Target, ribosomal RNA small subunit methyltransferase G from Alphaproteobacteria: MDSSCFLFSKEVSDKLEVYYGLIKSWQNKYNLIGSSTLKNTWERHFIDSAQLFSLLPEEKKKSFVYDIGSGAGFPGMVLAIMGRKDIILCESNAKKCNFLEEVKKKTGANVIIDNIRAEALPLNSAVAVTARAVSSLSTLLKISLPLLSKNGVCIFPKGINWKKELLFAQKRFHIDYKLVKSITSEKSSIIVINEARKKNA

Starting binder, a nanobody (VHH): QVQLVESGGGLVQAGGSLRLSCAASGSISGAVMAGWYRQAPGKQRELVAAILRFGITIYADSVKGRFTLSRDNAKNTVYLQMNSLKPEDTAVYYCNVLTGGFYWGQGTQVTVSS

Predicted starting complex, target first:
């Protein structure tokens, strides 16, 4: 794990605390994160997101990192606060977008919040696609592959069922991937997909 | 609320060793992350070493093999053993703990003379 994923300057740490406070204040009304993760929000959401930072490709002119189904902004908002300037948060729920805009306002994060369904994003424009806790791996590949620019990658943190999801997706796709061990759970994995193509029926 | 007090800094010749200590005023046994950052004059604060809840230890490439991070939960203390010190290691070293929030020490100066 590259040490850069934990480059929490005092400034970044302060912004993450603002973000954390906003989650707490909005959570009762909007159910931004799962109730079972509330007592472990820093680990289950913030550190879990931050570990992706070193996996992101270099920023590329006119290309973006799309965070699909951002919800409360994980992982994309954390990555933007840590210093990425090419993050677009894609969230179709307008109330969640309002929350994300408030986080952007209060932290100064250099991020775009797009109230759009992922299927409507521009083709061939992503250096990376991230998604956490939003769909099966097979579904994410179907949505994400058309979005990738040349040499673009998908970065998908997956929970305890990651092996089953990978095996299922491999029935439909030829997948060139690597596994990165999650620092927040021994039973989780981050699947980094360099190339994939749909298998012939 | 946790207060962190660093100690063990000072002046040392290149090639020497120092051991930094970070004593916490409260329990850090459940901390998500604990470790050390450093800041040289005119530079941004950078991660030196961190230990995560499940025992994973991360080191900056510039200190890997020379520095060793350890944690004593019974004493609520985090240690940084710094061996084979170089003038480039000169900085203020800050203890950092993430447990319900970010807590920072006031820093301890390490100066490595050539």
């Amino acid at each position: 794990m590259d040490s850069s994923c934990f480059l929490f300057s005092k400034e970044v740490s302060d912004k993450l605390e603002v973000y954390y406070g906003l989650i707490k204040s909005w959570q009762n009304k909007y159910n931004l994160i799962g109730s079972s993760t509330l007592k472990n929000t820093w680990e289950r959401h913030f550190i879990d997101s931050a570990q992706l930072f070193s996996l992101l490709p270099e920023e590329k002119k006119k290309s973006f990192v799309y965070d699909i189904g951002s919800g409360a902004g994980f992982p994309g908002m954390v990555l933007a606060i840590m210093g990425r300037k090419d993050i677009i948060l894609c969230e179709s729920n307008a109330k969640k977008c309002n929350f994300l805009e408030e986080v952007k306002k209060k932290t100064g994060a250099n991020v775009i919040i797009d109230n759009i369904r992922a299927e409507a994003l521009p083709l061939n424009s992503a250096v990376a696609v991230t998604a956490r806790a939003v769909s099966s791996l097979s579904t994410l590949l179907k949505i994400s592959l058309p979005l990738l620019s040349k040499n673009g990658v998908c970065i998908f943190p997956k929970g305890i069922n990651w092996k089953k999801e990978l095996l299922f997706a491999q029935k439909r796709f030829h997948i060139d991937y690597k596994l990165v061990k999650s620092i927040t759970s021994e039973k989780s994995s981050i699947i980094v997909i360099n190339e994939a193509r749909k298998k012939n029926a | 609320q946790v207060q962190l007090v660093e100690s063990g800094g000072g002046l040392v010749q290149a090639g020497g060793s120092l051991r930094l200590s970070c004593a916490a005023s409260g329990s850090i046994s459940g901390a998500v992350m604990a470790g050390w950052y450093r800041q040289a004059p005119g530079k941004q604060r950078e991660l030196v070493a961190a230990i995560l809840r499940f025992g994973i230890t991360i080191y900056a490439d510039s200190v890997k093999g020379r520095f060793t991070l350890s944690r004593d939960n019974a004493k609520n203390t985090v240690y940084l053993q710094m061996n084979s010190l170089k003038p480039e290691d000169t900085a203020v070293y800050y203890c950092n703990v993430l447990t319900g929030g970010f807590y920072w020490g006031q820093g301890t100066q390490v100066t490595v003379s050539s």

The site combines helical target residues, including F6, W42, E43 and I47, with loops carrying F8 and the stretch from S182 to E186. Numbering is sequential along each chain, not by an antibody scheme. Every structure and effect on binding here comes from computation, not experiment. Each round edits the reference, the best design so far.

## Round 1

Problem: In the binder's CDR3, G100 grazes target W42, while F102 nestles among target F8, S13, L16, E17 and W42, its backbone hydrogen-bonding to E17. With G to K at position 100 and F to Y at position 102, is predicted binding tightened or loosened?

Solution: Greatly loosened, by the look of it. No reliable pose emerges. The added hydroxyl may suit a largely nonpolar pocket poorly, or lysine may crowd the loop.

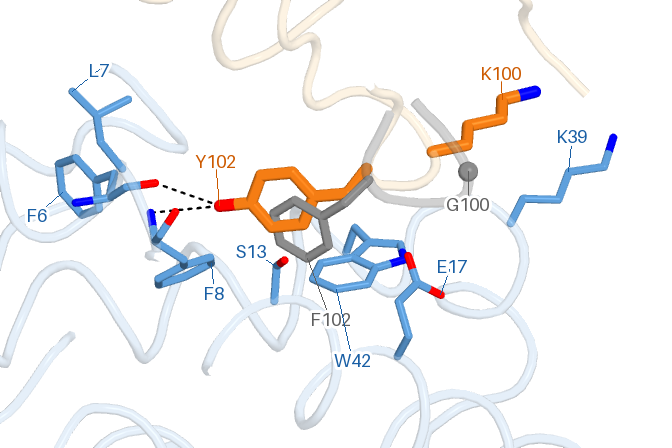
Binder edits F102Y and G100K near target F8, E17 and W42, with old side chains gray, new ones orange and target residues blue. The close-ups each come from a single predicted structure, whose polar contacts are dashed; the discussion ignores those that don't recur across predictions.

## Round 2

Problem: Binder V32, in CDR1, rests against target E43, and F102 occupies its pocket. Do V to L at position 32 and F to W at position 102 tend to improve or spoil modelled binding?

Solution: They tend to spoil it badly, leaving the placement uncertain. Both edits add bulk, so either could overfill its space.

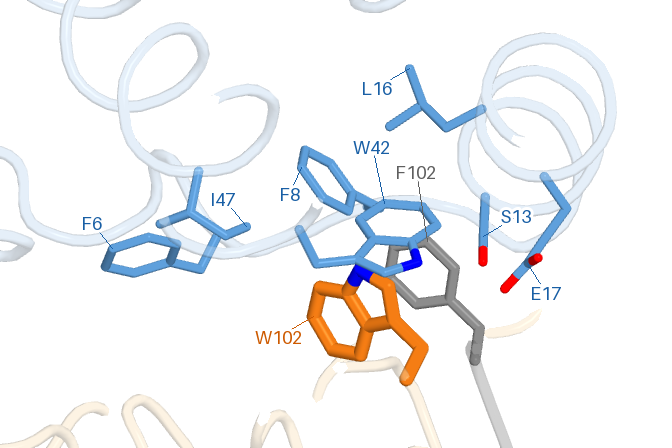
Binder F102W among target F8, L16, E17 and W42.

## Round 3

Problem: Binder I58, in CDR2, contacts target S3 and F6. Can a variant with I to V at position 58 and F to I at position 102, the pocket residue, out-bind the reference in prediction?

Solution: No, it falls far short, with no dependable pose. Branched isoleucine may not replace a flat ring between target F8 and W42, though the shorter valine could also matter.

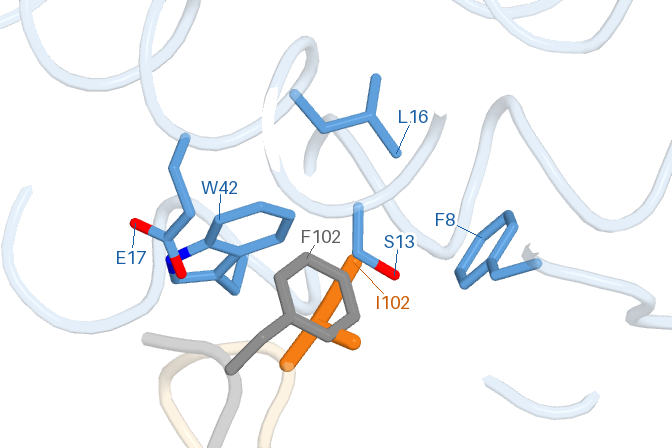
Binder F102I beside target F8, L16 and W42.

## Round 4

Problem: Binder L52, in CDR2, touches target I183. Evaluate L to F at position 52: is the predicted binder better, worse or equivalent?

Solution: Better. F52 keeps target I183 and also reaches F6 and I47, while binder M33 gives up its contact with F6. The ring probably fills a hydrophobic gap that leucine cannot span. This lone edit earns the credit and enters the reference.

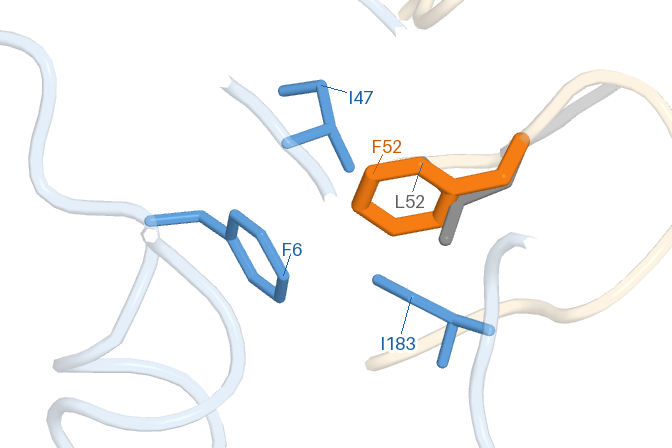
Binder L52F with target F6, I47 and I183.

## Round 5

Problem: Binder F52 bridges target F6, I47 and I183, and binder I56 also leans on I183. Do F to R at position 52 and I to P at position 56 render the binder less effective in the model?

Solution: Yes, far less effective, and no convincing complex forms. Arginine would put charge among greasy side chains, while proline could distort CDR2.

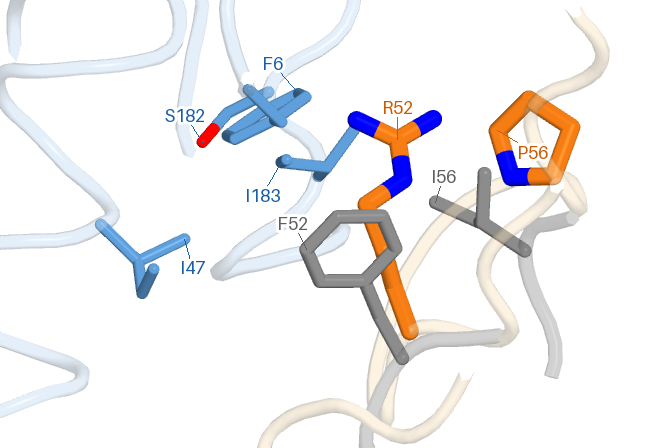
Binder F52R and I56P, overlaid on the earlier design's pose, near target F6, I47 and I183.

## Round 6

Problem: In the reference, binder F54 only brushes target E43 and T184, and binder T99 has no lasting target contact. If we swap in F to I at position 54 and T to R at position 99, does the predicted hold change?

Solution: Yes, it holds on better. I54 settles against target I183, T184 and S185, while R99 finds no steady partner. Binder R53 gains packing against target E43, and the G100 backbone hydrogen-bonds to target W42. Isoleucine plausibly fits the target loop more closely, but neither edit is tested alone. Both carry forward.

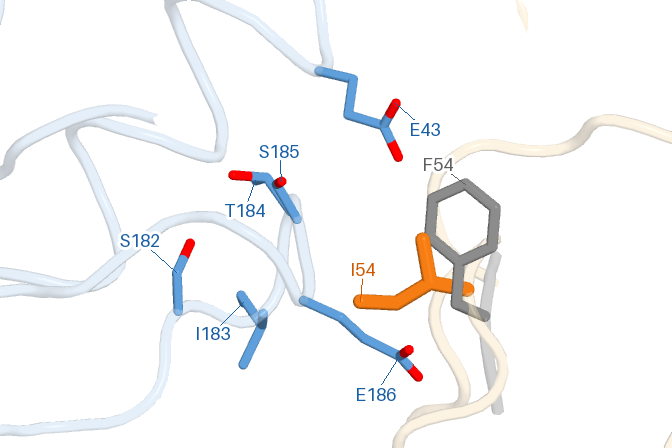
Binder F54I beside target E43 and the loop from S182 to E186.

## Round 7

Problem: Binder F52 lies against target F6, I47 and I183, and binder I54 against I183, T184 and S185. With F to W at position 52 and I to Y at position 54, is computed binding tightened or loosened?

Solution: Sharply loosened, it appears, with no trustworthy pose. Tryptophan may exceed the gap that phenylalanine fills, and tyrosine puts a large ring back at position 54.

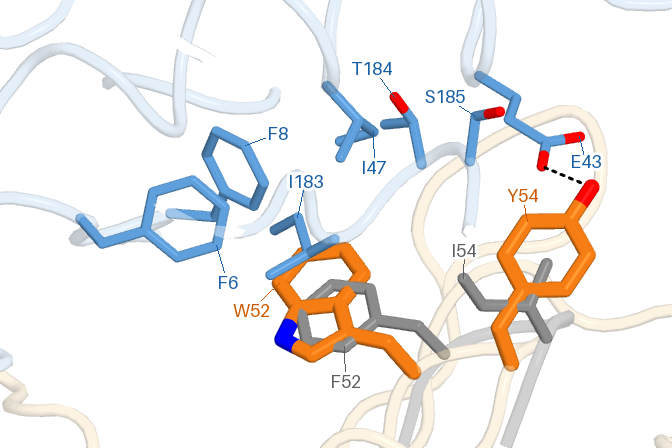
Binder I54Y and F52W near target F6, I47, I183 and T184.

## Round 8

Problem: Binder I54 lines the target's I183 loop, and I58 now contacts target M1, S3 and F6. Do I to S at position 54 and I to Y at position 58 tend to improve or spoil predicted binding?

Solution: They tend to spoil it considerably. S54 trades its packing for a hydrogen bond to the backbone of target I183. Y58 retains only target S3, which binder L47 no longer touches. The new bond apparently cannot repay the lost nonpolar contact.

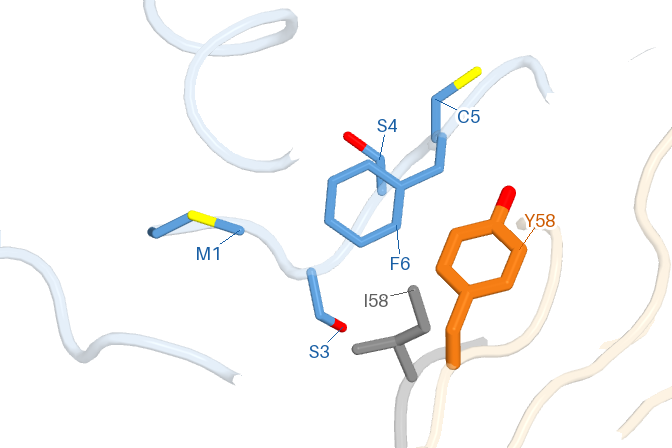
Binder I58Y beside target M1, S3 and F6.

## Round 9

Problem: Binder F52 spans target F6, I47 and I183, and the G100 backbone bonds to target W42. Can F to L at position 52 with G to D at position 100 out-bind the reference in the model?

Solution: No, it falls short. L52 reaches only target I183, and D100 merely skims target Y20 and W42, without the hydrogen bond. Binder V32 shifts from target I47 to W42, M33 regains target F6, and I54 loses target S185. Given round 4, removing the ring is a likely cause.

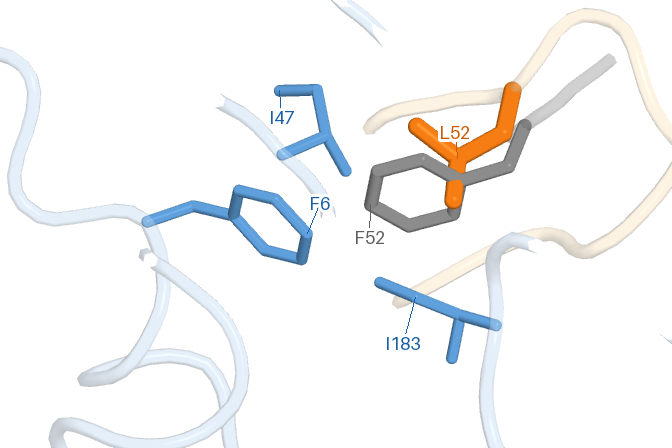
Binder F52L with target F6, I47 and I183.

## Round 10

Problem: Binder I54 meets target I183, T184 and S185, and F102 sits between target F8 and W42. Evaluate I to K at position 54 with F to L at position 102: better, worse or equivalent in prediction?

Solution: Much worse, with the binding mode unresolved. Leucine keeps the pocket residue greasy but removes its ring, and lysine brings charge beside target I183. Either could be responsible.

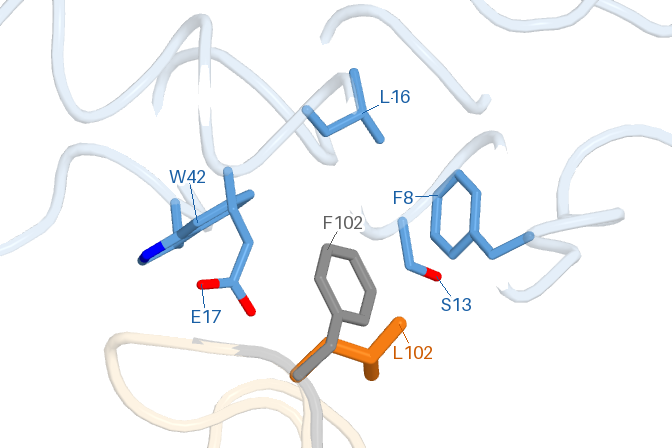
Binder F102L, overlaid on the earlier design's pose, among target F8, L16 and W42.

## Round 11

Problem: Binder M33, in CDR1, contacts target F8, and I54 lies along the target's I183 loop. Do M to D at position 33 and I to T at position 54 render the binder less effective in prediction?

Solution: Yes, much less effective, and no credible pose results. Both edits make hydrophobic contacts polar, and burying aspartate against an aromatic ring may be especially costly.

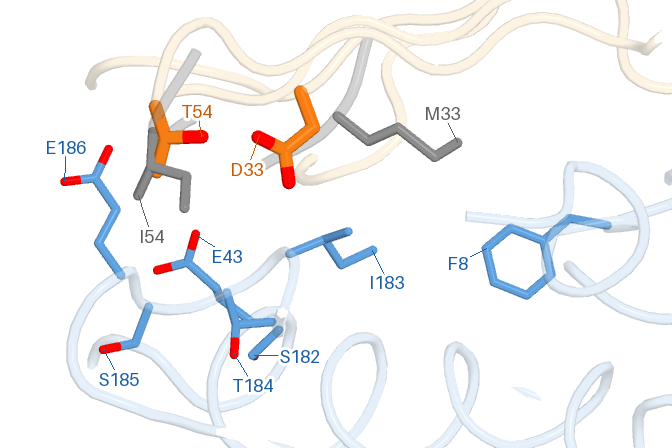
Binder I54T and M33D, overlaid on the earlier design's pose, near target F8, I183 and T184.

## Round 12

Problem: Binder Y59 scarcely reaches target S3, while L98, in CDR3, presses against target W42 and I47. If we swap in Y to R at position 59 and L to Y at position 98, does the modelled hold change?

Solution: Yes, it loses hold badly, and its position is uncertain. Tyrosine may fit poorly in leucine's space, although arginine could also disturb the binder.

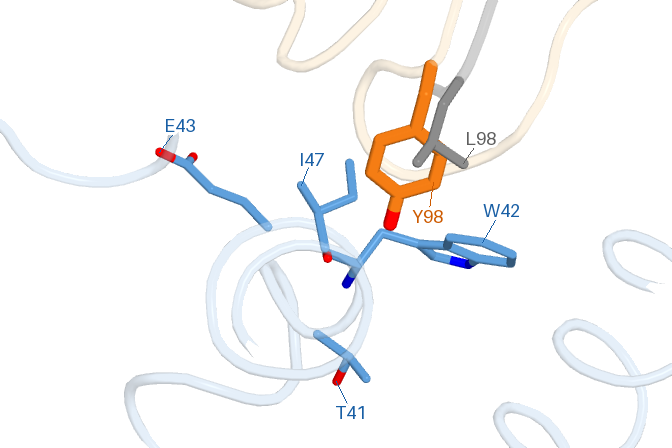
Binder L98Y beside target W42, E43 and I47.

## Round 13

Problem: Binder T57, in CDR2, makes no consistent target contact, and the G100 backbone bonds to target W42. With T to I at position 57 and G to D at position 100, is predicted binding tightened or loosened?

Solution: Tightened, by the look of it. I57 still has no steady contact, D100 preserves the backbone bond, and binder W104 gains a hydrogen bond to target S13. The edited residues' own contacts do not explain the gain. Aspartate is evidently tolerated here, which further implicates L52 in round 9. Both edits enter the reference.

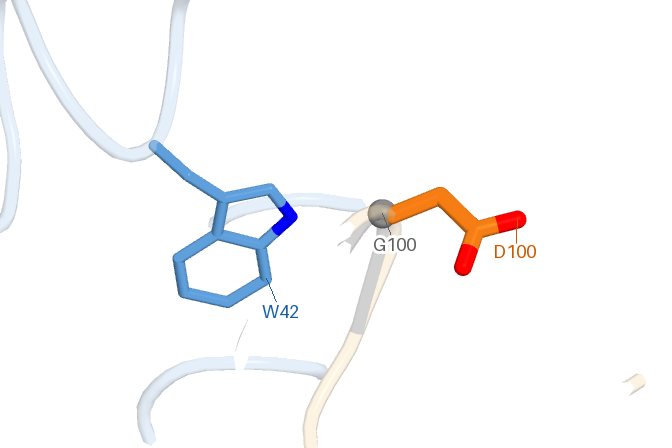
Binder G100D next to target W42.

## Round 14

Problem: Binder F52 touches target F6, I47 and I183, and binder L98 touches W42 and I47. Do F to L at position 52 and L to K at position 98 tend to improve or spoil computed binding?

Solution: They tend to spoil it severely, leaving no reliable pose. The drop is steeper than in round 9, which also has L52, suggesting that lysine adds harm by charging a hydrophobic contact.

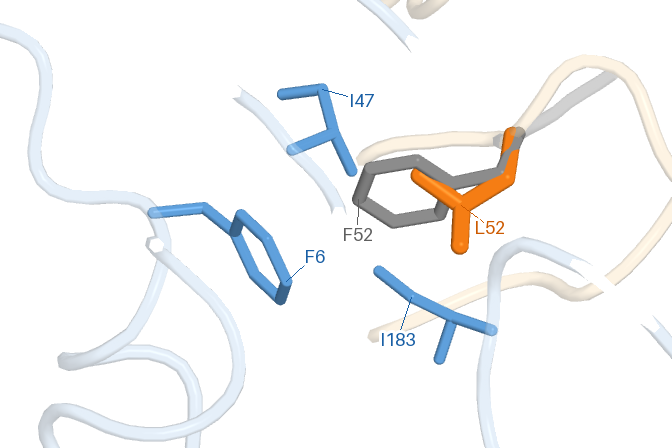
Binder F52L, overlaid on the earlier design's pose, with target F6, I47 and I183.

## Round 15

Problem: Binder I56 rests on target I183, and L98 on target W42 and I47. Can I to L at position 56 with L to G at position 98 out-bind the reference in prediction?

Solution: No, it falls far short, and cannot be placed with confidence. Glycine removes a whole side chain and probably leaves a cavity, though the subtler edit at position 56 may contribute.

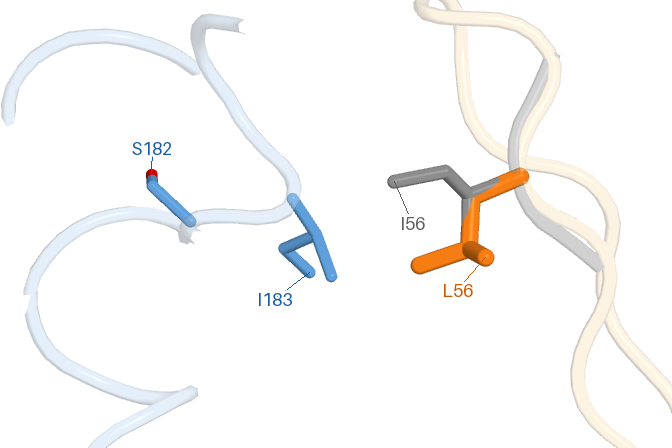
Binder I56L, overlaid on the earlier design's pose, near target S182 and I183.

## What the target favors

The best design is the round 13 reference, with a confidently modelled interface and predicted binding far better than at the start: QVQLVESGGGLVQAGGSLRLSCAASGSISGAVMAGWYRQAPGKQRELVAAIFRIGIIIYADSVKGRFTLSRDNAKNTVYLQMNSLKPEDTAVYYCNVLRDGFYWGQGTQVTVSS

It carries L to F at position 52, F to I at position 54, T to I at position 57, T to R at position 99 and G to D at position 100.

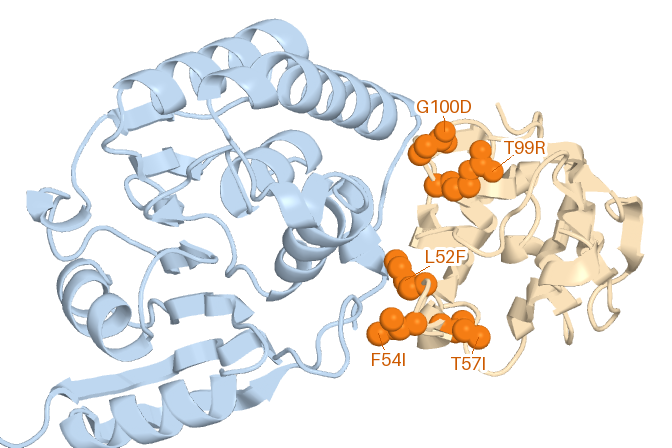
The final complex, with the target pale blue, the binder pale orange and side chains differing from the start as orange spheres.

The predictions favor closely fitted hydrophobic side chains. On the binder, that means phenylalanine at 52 to bridge target F6, I47 and I183, phenylalanine at 102 between target F8 and W42, and leucine at 98 against target W42 and I47. Isoleucines at 54 and 56 cover the target's I183 loop, I58 meets target M1 and F6, and M33 meets target F8.

Polar contacts complete the modelled interface: binder R53 forms a salt bridge with target E43, Y37 bonds to the backbone of target F6 and F8, and W104 bonds to target S13. The backbones of binder D100 and F102 bond to target W42 and E17, respectively.

The predictions disfavor charge, larger rings or lost bulk at the hydrophobic positions, while accepting R99 and D100, whose side chains do no steady packing on the target. Only the preference for phenylalanine over leucine at 52 is isolated by a single edit; the other side-chain preferences are inferred from paired edits and contacts.